Student: The target is a flagellar protein from Bacillaceae, with this sequence: MGELANCPRCNALFMKEFKTICDKCYKEEERDFDTVYQFIRKKENRTSTVDEVVEATGVKRDIIMKFVKEGRLRTSIFSNLTYPCQKCGEPIKEGKICENCTSEINNELKREQEIEEVEKANKIKERKHSTYISEVTSRKNHR

The starting design is a 65-residue minibinder: DRLERAIRRMRRDFLRNRRNPRNYRFEFGGYIIERIPDDDDDDDDYFFIARDKRRGRRYLFAIRQ

In silico complex, binder last:
């Protein structure tokens, strides 16, 4: 089931189902896809980087990176069609950040949780130590 | 996903055929998969375009021999 949306490239109204852009912009991207795949599938060009493809074809870097991110170039034999990790710049083929940066973030979160747990335990000890009031004995008399 | 299932079914069919016809075509799961003619006789890889029948979006993949 689709929904009406504005094309992010040209702002035209279209029915968004599997496409994320309008038909005009879609046809332009498919023309660019044709250009890229005819170049990259050749044996001598198969190991090209994104920048080498830009130089040879004139297709914009952002468009080629979009094809890679969308999985439209789906074989490991295009091993040099990578884009930089948003955090460290290391070449990746999927996602926004590399596995190393993902591990660093997870380790930081785990350490922060551990520190927070220790601080909560310390505050509980301080409250127990400073709150020495015998309220239980006063409730007995209500009878 | 749907595309991965179509590629797996196509791979099974293509490899069982024992032939590499220039106009090989396979259809499954809303995708049409066609072989791209190879310009290089020494190439071990077979290239295919999968096209989403509904939207026409195309995906390039290869099968390595």
């Amino acid at each position: 089931m689709g929904e009406l949306a504005n094309c992010p490239r040209c702002n035209a109204l279209f029915m968004k189902e599997f496409k994320t852009i309008c038909d005009k912009c879609y046809k332009e991207e498919e023309r660019d896809f044709d250009t890229v795949y005819q170049f990259i599938r050749k044996k001598e060009n198969r190991t090209s980087t994104v920048d080498e493809v830009v130089e040879a074809t004139g297709v914009k870097r952002d468009i080629i990176m979009k094809f890679v991110k969308e999985g439209r170039l789906r074989t490991s034999i295009f091993s040099n069609l990578t884009y930089p990790c948003q955090k460290c710049g290391e070449p990746i083929k999927e996602g926004k950040i590399c596995e190393n940066c993902t591990s660093e973030i997870n380790n930081e979160l785990k350490r922060e949780q551990e520190i927070e747990e220790v601080e909560k335990a310390n505050k509980i000890k301080e409250r127990k130590h400073s709150t020495y009031i015998s309220e239980v004995t006063s409730r007995k008399n209500h009878r | 996903d749907r595309l991965e299932r179509a590629i797996r079914r196509m791979r099974r069919d293509f490899l069982r055929n024992r032939r590499n016809p220039r106009n090989y075509r396979f259809e499954f799961g809303g995708y049409i998969i066609e072989r791209i003619p190879d310009d290089d006789d020494d190439d071990d890889d077979y290239f295919f375009i999968a096209r989403d029948k509904r939207r026409g979006r195309r995906y390039l993949f290869a099968i390595r021999q």

Where do they meet?

Tutor: All structures and binding outcomes here are computed predictions, not measurements. The target site combines aromatic and aliphatic residues (F33, Y37, L73, I77, F78) with arginines (R41, R46, R72, R74) and the acidic E30 and D34. The binder's fourth strand pairs with the target backbone through L60, while binder R58 reaches the acidic patch. Binder D45, F47 and I49 face the site from the third strand, and I36 from the preceding loop.

Student: What happens with F47R and R57L together?

Tutor: That variant is predicted to bind far worse than the start. Binder F47 rests against target R41, R46 and F78; arginine loses that packing and puts a positive charge near R46. Binder L57 still touches target R72 but gives up Y26 and the salt bridge to E30. Either mutation could contribute.

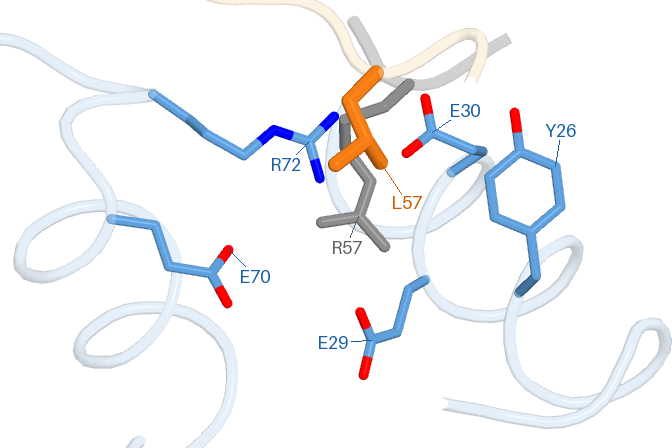
R57L near target Y26, E30 and R72, with the old side chain gray, the new one orange and target residues blue. In every panel, a dashed line is a polar contact in that particular model; a bond that most other predictions lack is treated as absent in the text.

Student: And F47W?

Tutor: It underperforms the start in silico. Tryptophan keeps target R46 and F78 and reaches I77, but leaves R41, while binder D45 loses its own contact with I77. The larger ring may fit these surroundings less well.

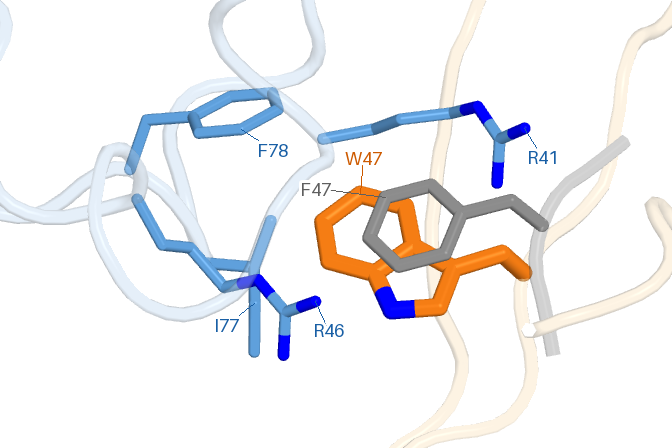
F47W among target R41, R46, I77 and F78.

Student: What about R57Q, on the fourth strand?

Tutor: The prediction is essentially unchanged, so the start remains the best design so far. Glutamine stays against target R72 but loses Y26 and the E30 salt bridge. Removing a positive charge beside R72 may offset those losses.

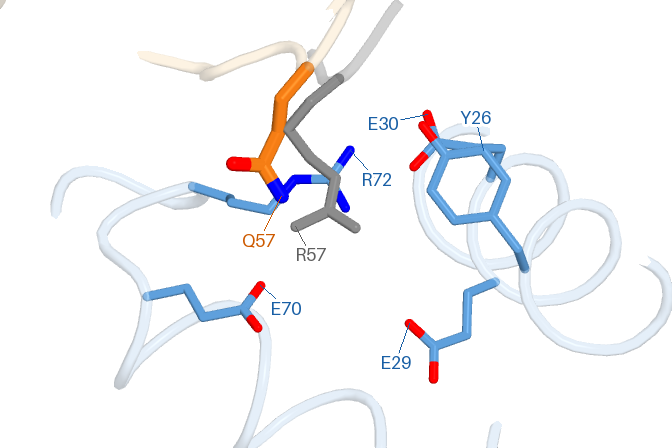
R57Q beside target Y26, E30 and R72.

Student: How does F47E fare?

Tutor: It comes out far behind in the prediction. The model cannot place this binder reliably, so there are no new contacts to interpret. Plausibly, an acid cannot replace the ring's packing, even with target arginines nearby.

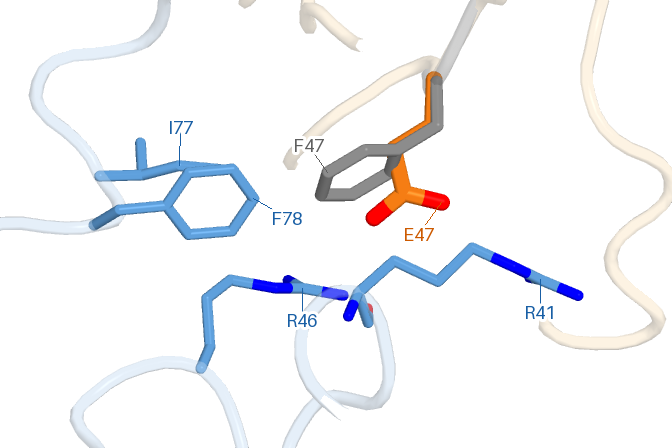
F47E, laid onto the earlier design's pose, with target R41, R46, I77 and F78.

Student: Suppose I36L is combined with R57Q.

Tutor: The pair outperforms the start in silico and becomes the best design so far. Binder L36 lies against target Y37 and R41, as isoleucine does, and Q57 again keeps only target R72. Since R57Q alone is neutral, leucine's different branching may improve the fit, though its partners are unchanged.

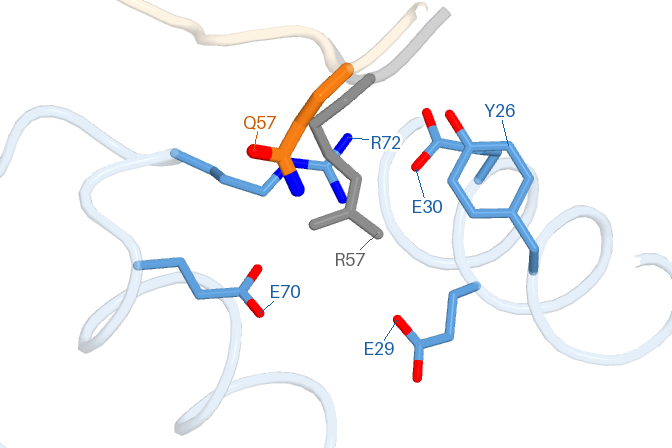
R57Q, made alongside I36L, near target Y26, E30 and R72.

Student: On that design, what does R55T do?

Tutor: It comes out about level in the prediction and is not kept. This loop arginine only grazes target F18 and Y26, and threonine just brushes Y26, so there seems little to lose.

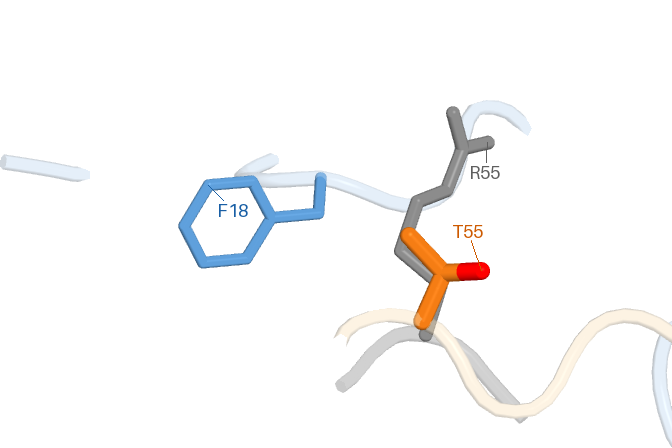
R55T with target F18.

Student: And D45Y, on the third strand?

Tutor: This variant is predicted to bind better, and Y45 is carried forward. Aspartate forms a salt bridge with target R46 and touches I77; tyrosine drops the bridge and stays against I77. Elsewhere, binder L3, D39 and R54 gain contact with target R74, K42 and F18, respectively, while binder A62 leaves I77. A broad ring may suit this partly nonpolar surface better than a small acid.

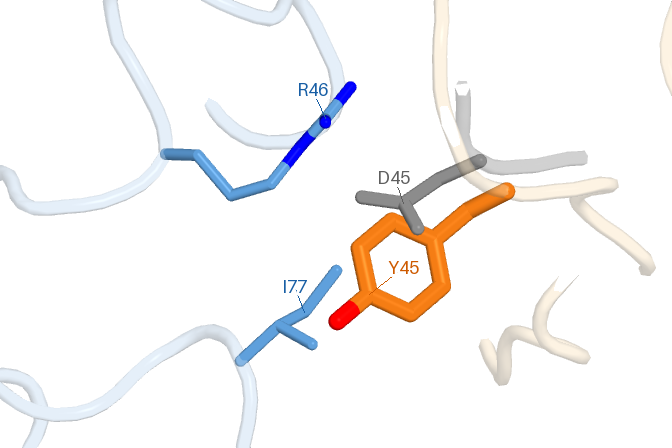
D45Y next to target R46 and I77.

Student: What comes of R18G with F47W?

Tutor: They roughly tie with the best design so far in silico. Binder loop position 18 has no lasting target contact either way. F47 now meets target R41, R46 and I77, and tryptophan keeps these while adding F78, but the binder's acidic loop loses contacts with target K42 and K43. Neither mutation is kept.

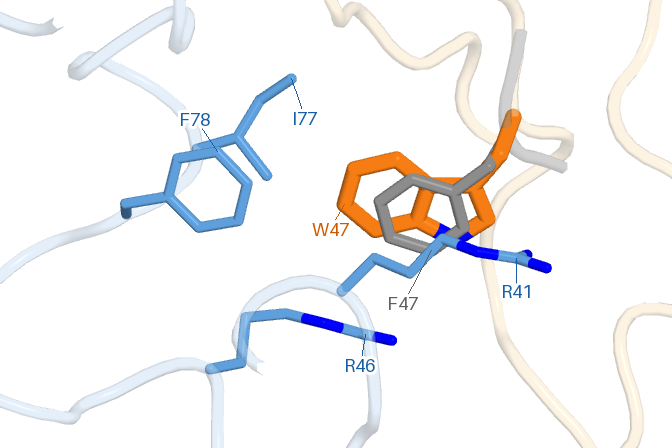
F47W, made alongside R18G, with target R41, R46, I77 and F78.

Student: How about A62S?

Tutor: Predicted binding hardly moves, so alanine stays. On the fourth strand, it only skims target R74, T75 and I77. Serine adds a hydrogen bond to T75, which may merely repay the cost of taking its hydroxyl out of water.

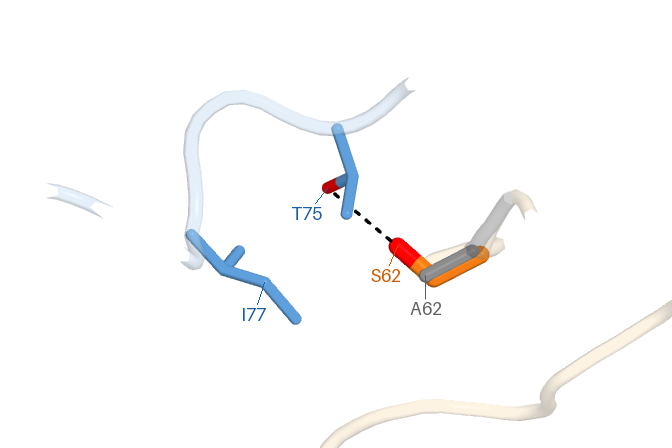
A62S beside target T75 and I77.

Student: And F28Y together with D44E?

Tutor: The model finds no real difference, and neither is retained. Binder position 28, on the first strand, stays out of the interface. Binder E44 gains a salt bridge to target R46, while binder D42 and D43 swap partners between target K43 and R46. The charge pairs seem mostly to be reshuffled.

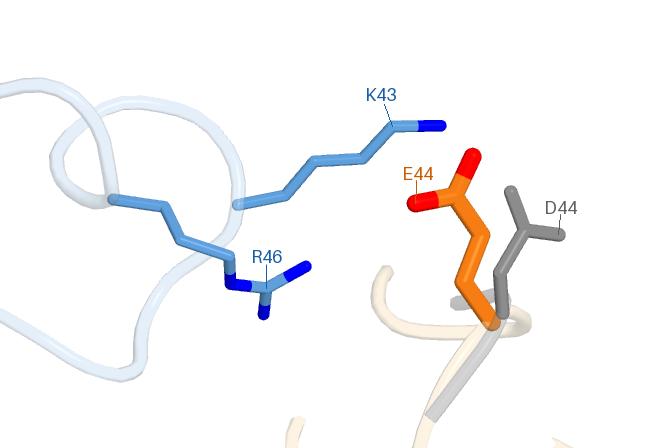
Binder mutation D44E near target K43 and R46.

Student: What does F47W do alone on this design?

Tutor: It is predicted to bind about equally well, so F47 stays. Tryptophan adds target F78 while holding R41, R46 and I77. On the starting design it loses R41, which may explain why it is tolerated here but not there.

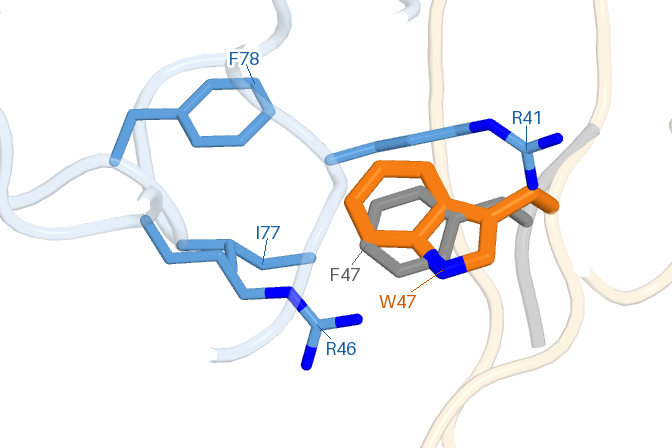
F47W surrounded by target R41, R46, I77 and F78.

Student: And F47W with R55T?

Tutor: Another draw in silico, with neither adopted. Tryptophan extends to target T75 and F78, while T55 gives up the arginine's contact with target F18. Binder D40 and R58 also approach like charges, target E44 and R72. Touching more residues need not improve the prediction.

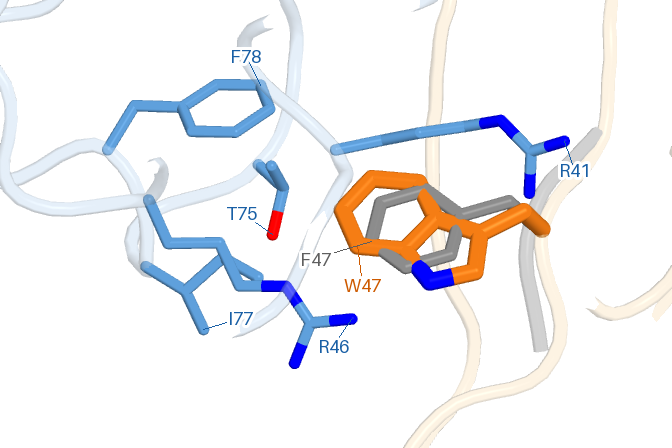
F47W, made alongside R55T, with target R41, R46, T75, I77 and F78.

Student: What happens with L36E?

Tutor: By the model, it is less likely to bind than the best design so far. Glutamate still touches target Y37 and hydrogen-bonds to it, but loses leucine's contact with R41 despite their opposite charges. Loop contacts with target K42 and K43 go too. This spot appears to prefer a nonpolar side chain spanning Y37 and R41.

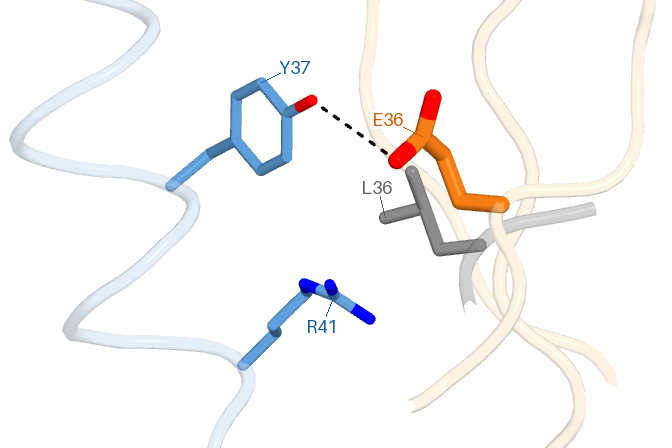
L36E beside target Y37 and R41.

Student: How do D39N and R55T fare together?

Tutor: They leave predicted binding about where it is and are set aside. In the loop, binder position 39 trades contact with target K42 for packing and hydrogen bonds with R41, while T55 loses target F18. The gains and losses may cancel.

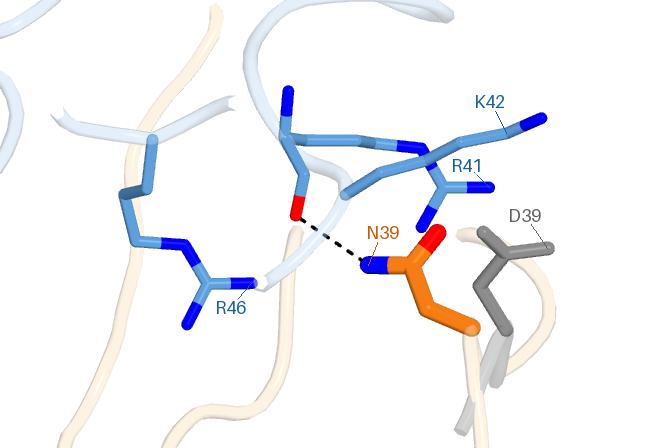
D39N near target R41, K42 and R46.

Student: What about E4L with F47R?

Tutor: That variant underperforms by a wide margin in silico. E4L removes the first helix's salt bridge to target R74. Binder R47 touches target R46 and I77 but brings like charge beside R46, and it loses target R41, as do binder L36 and P37. Both variants containing F47R fall far behind, which suggests repulsion, although neither isolates that mutation.

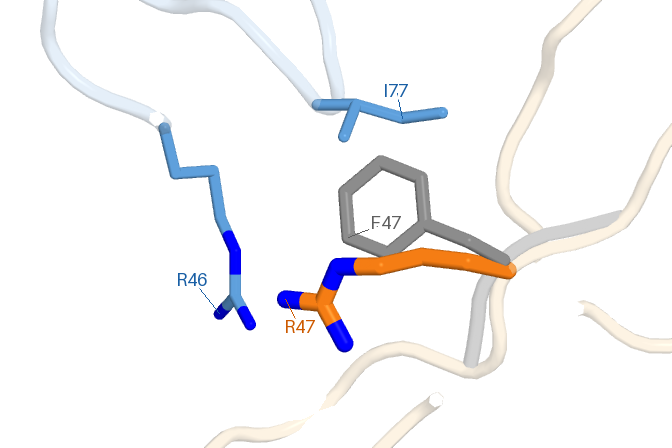
F47R with target R46 and I77, the old binder laid onto the new pose.

Student: And R55T with F61L?

Tutor: This pair comes out ahead in the prediction and is now the best design so far. T55 loses target F18, and on the fourth strand L61 only grazes target R74 and I77, whereas phenylalanine leans on R74. Meanwhile binder D39 moves from target K42 to a salt bridge with R41, and binder Y45 shifts from target I77 to R46. R55T is neutral in earlier variants, so the smaller residue at 61 may let the binder settle differently. However, F61L is never tested alone, and the local contacts do not explain the gain.

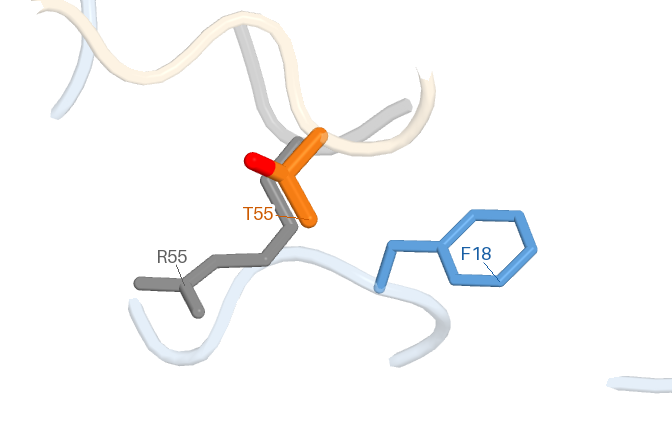
R55T, made alongside F61L, with target F18.

Student: From there, what does L36F do?

Tutor: It is predicted to bind worse, so leucine stays. Phenylalanine keeps target Y37 but loses R41, as glutamate does, and new contacts elsewhere with target K43 and Y26 apparently do not compensate. Shape seems to matter here as well as nonpolar character.

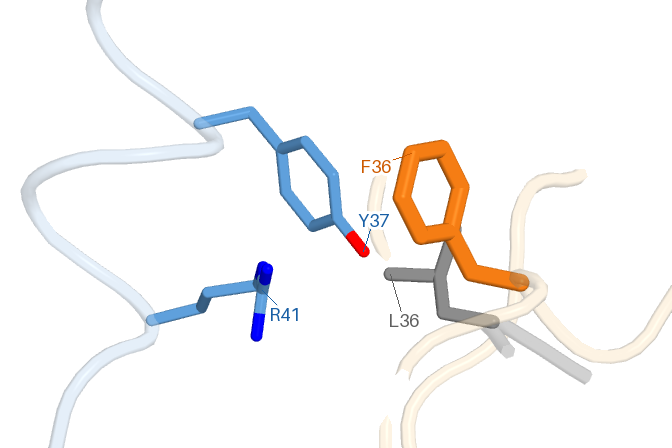
L36F next to target Y37 and R41.

Student: How about I7P and Y59L?

Tutor: Together they fall behind the best design so far in the prediction. On the fourth strand, L59 keeps target R72 but loses tyrosine's contact with G71. Binder I7 has only a glancing contact with target R74 to lose, but proline lacks a backbone NH and could disrupt the first helix. The two effects cannot be separated.

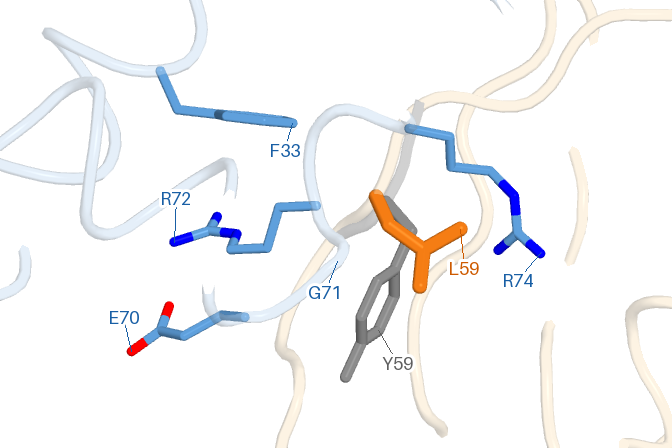
Y59L near target G71, R72 and R74.

Student: And G56F?

Tutor: It is about as likely to bind, by the model, and is not kept. Like glycine, the ring scarcely reaches target Y26, so its bulk seems to go unused. Binder D39 also loses its salt bridge to target R41, with no evident cost.

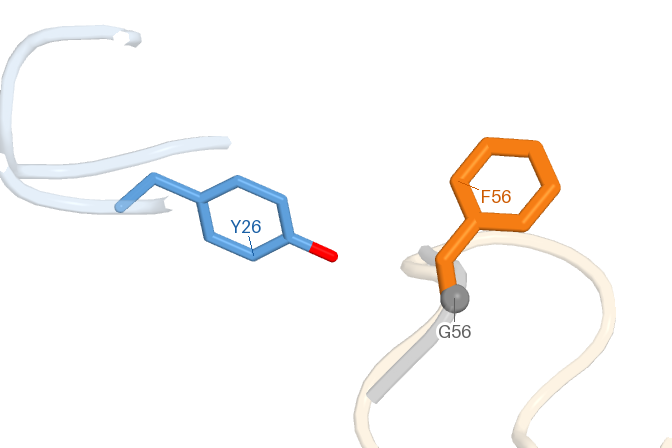
G56F with target Y26.

Student: Which design is best overall?

Tutor: The one carrying I36L, D45Y, R55T, R57Q and F61L, which is predicted to bind far better than the start and has a confidently modeled interface. Its sequence is: DRLERAIRRMRRDFLRNRRNPRNYRFEFGGYIIERLPDDDDDDDYYFFIARDKRTGQRYLLAIRQ

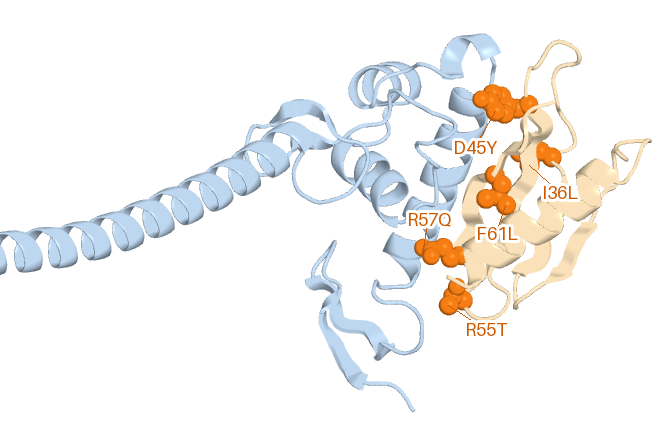
The final complex, with the target pale blue, the binder pale orange and side chains that differ from the start as orange spheres.

Student: So what does this target want from a binder?

Tutor: The predictions favor uncharged side chains lying against target Y37, R41, R46, I77 and F78, probably because arginines offer packing surface as well as charge. On the binder, that means leucine at 36, tyrosine at 45 and phenylalanine at 47, where tryptophan at best ties.

The favored design also runs its fourth strand along the target backbone. Binder L60 hydrogen-bonds to target R72 and nestles against Y37, L73 and F78, binder Y59 covers target G71 and R72, and binder R58 pairs with target E30 and D34. Positions 58 and 60 are never varied, so their importance is inferred from contacts alone. Glutamine suffices at 57, and T55 with L61 is favored as a pair, while extra polar contacts around the rim bring little.

The predictions argue against a charge of either sign at binder position 47 and against glutamate or phenylalanine at 36. With less certainty, since these mutations come in pairs, they also discourage proline in the first helix, losing the ring at 59 and removing the acid at 4.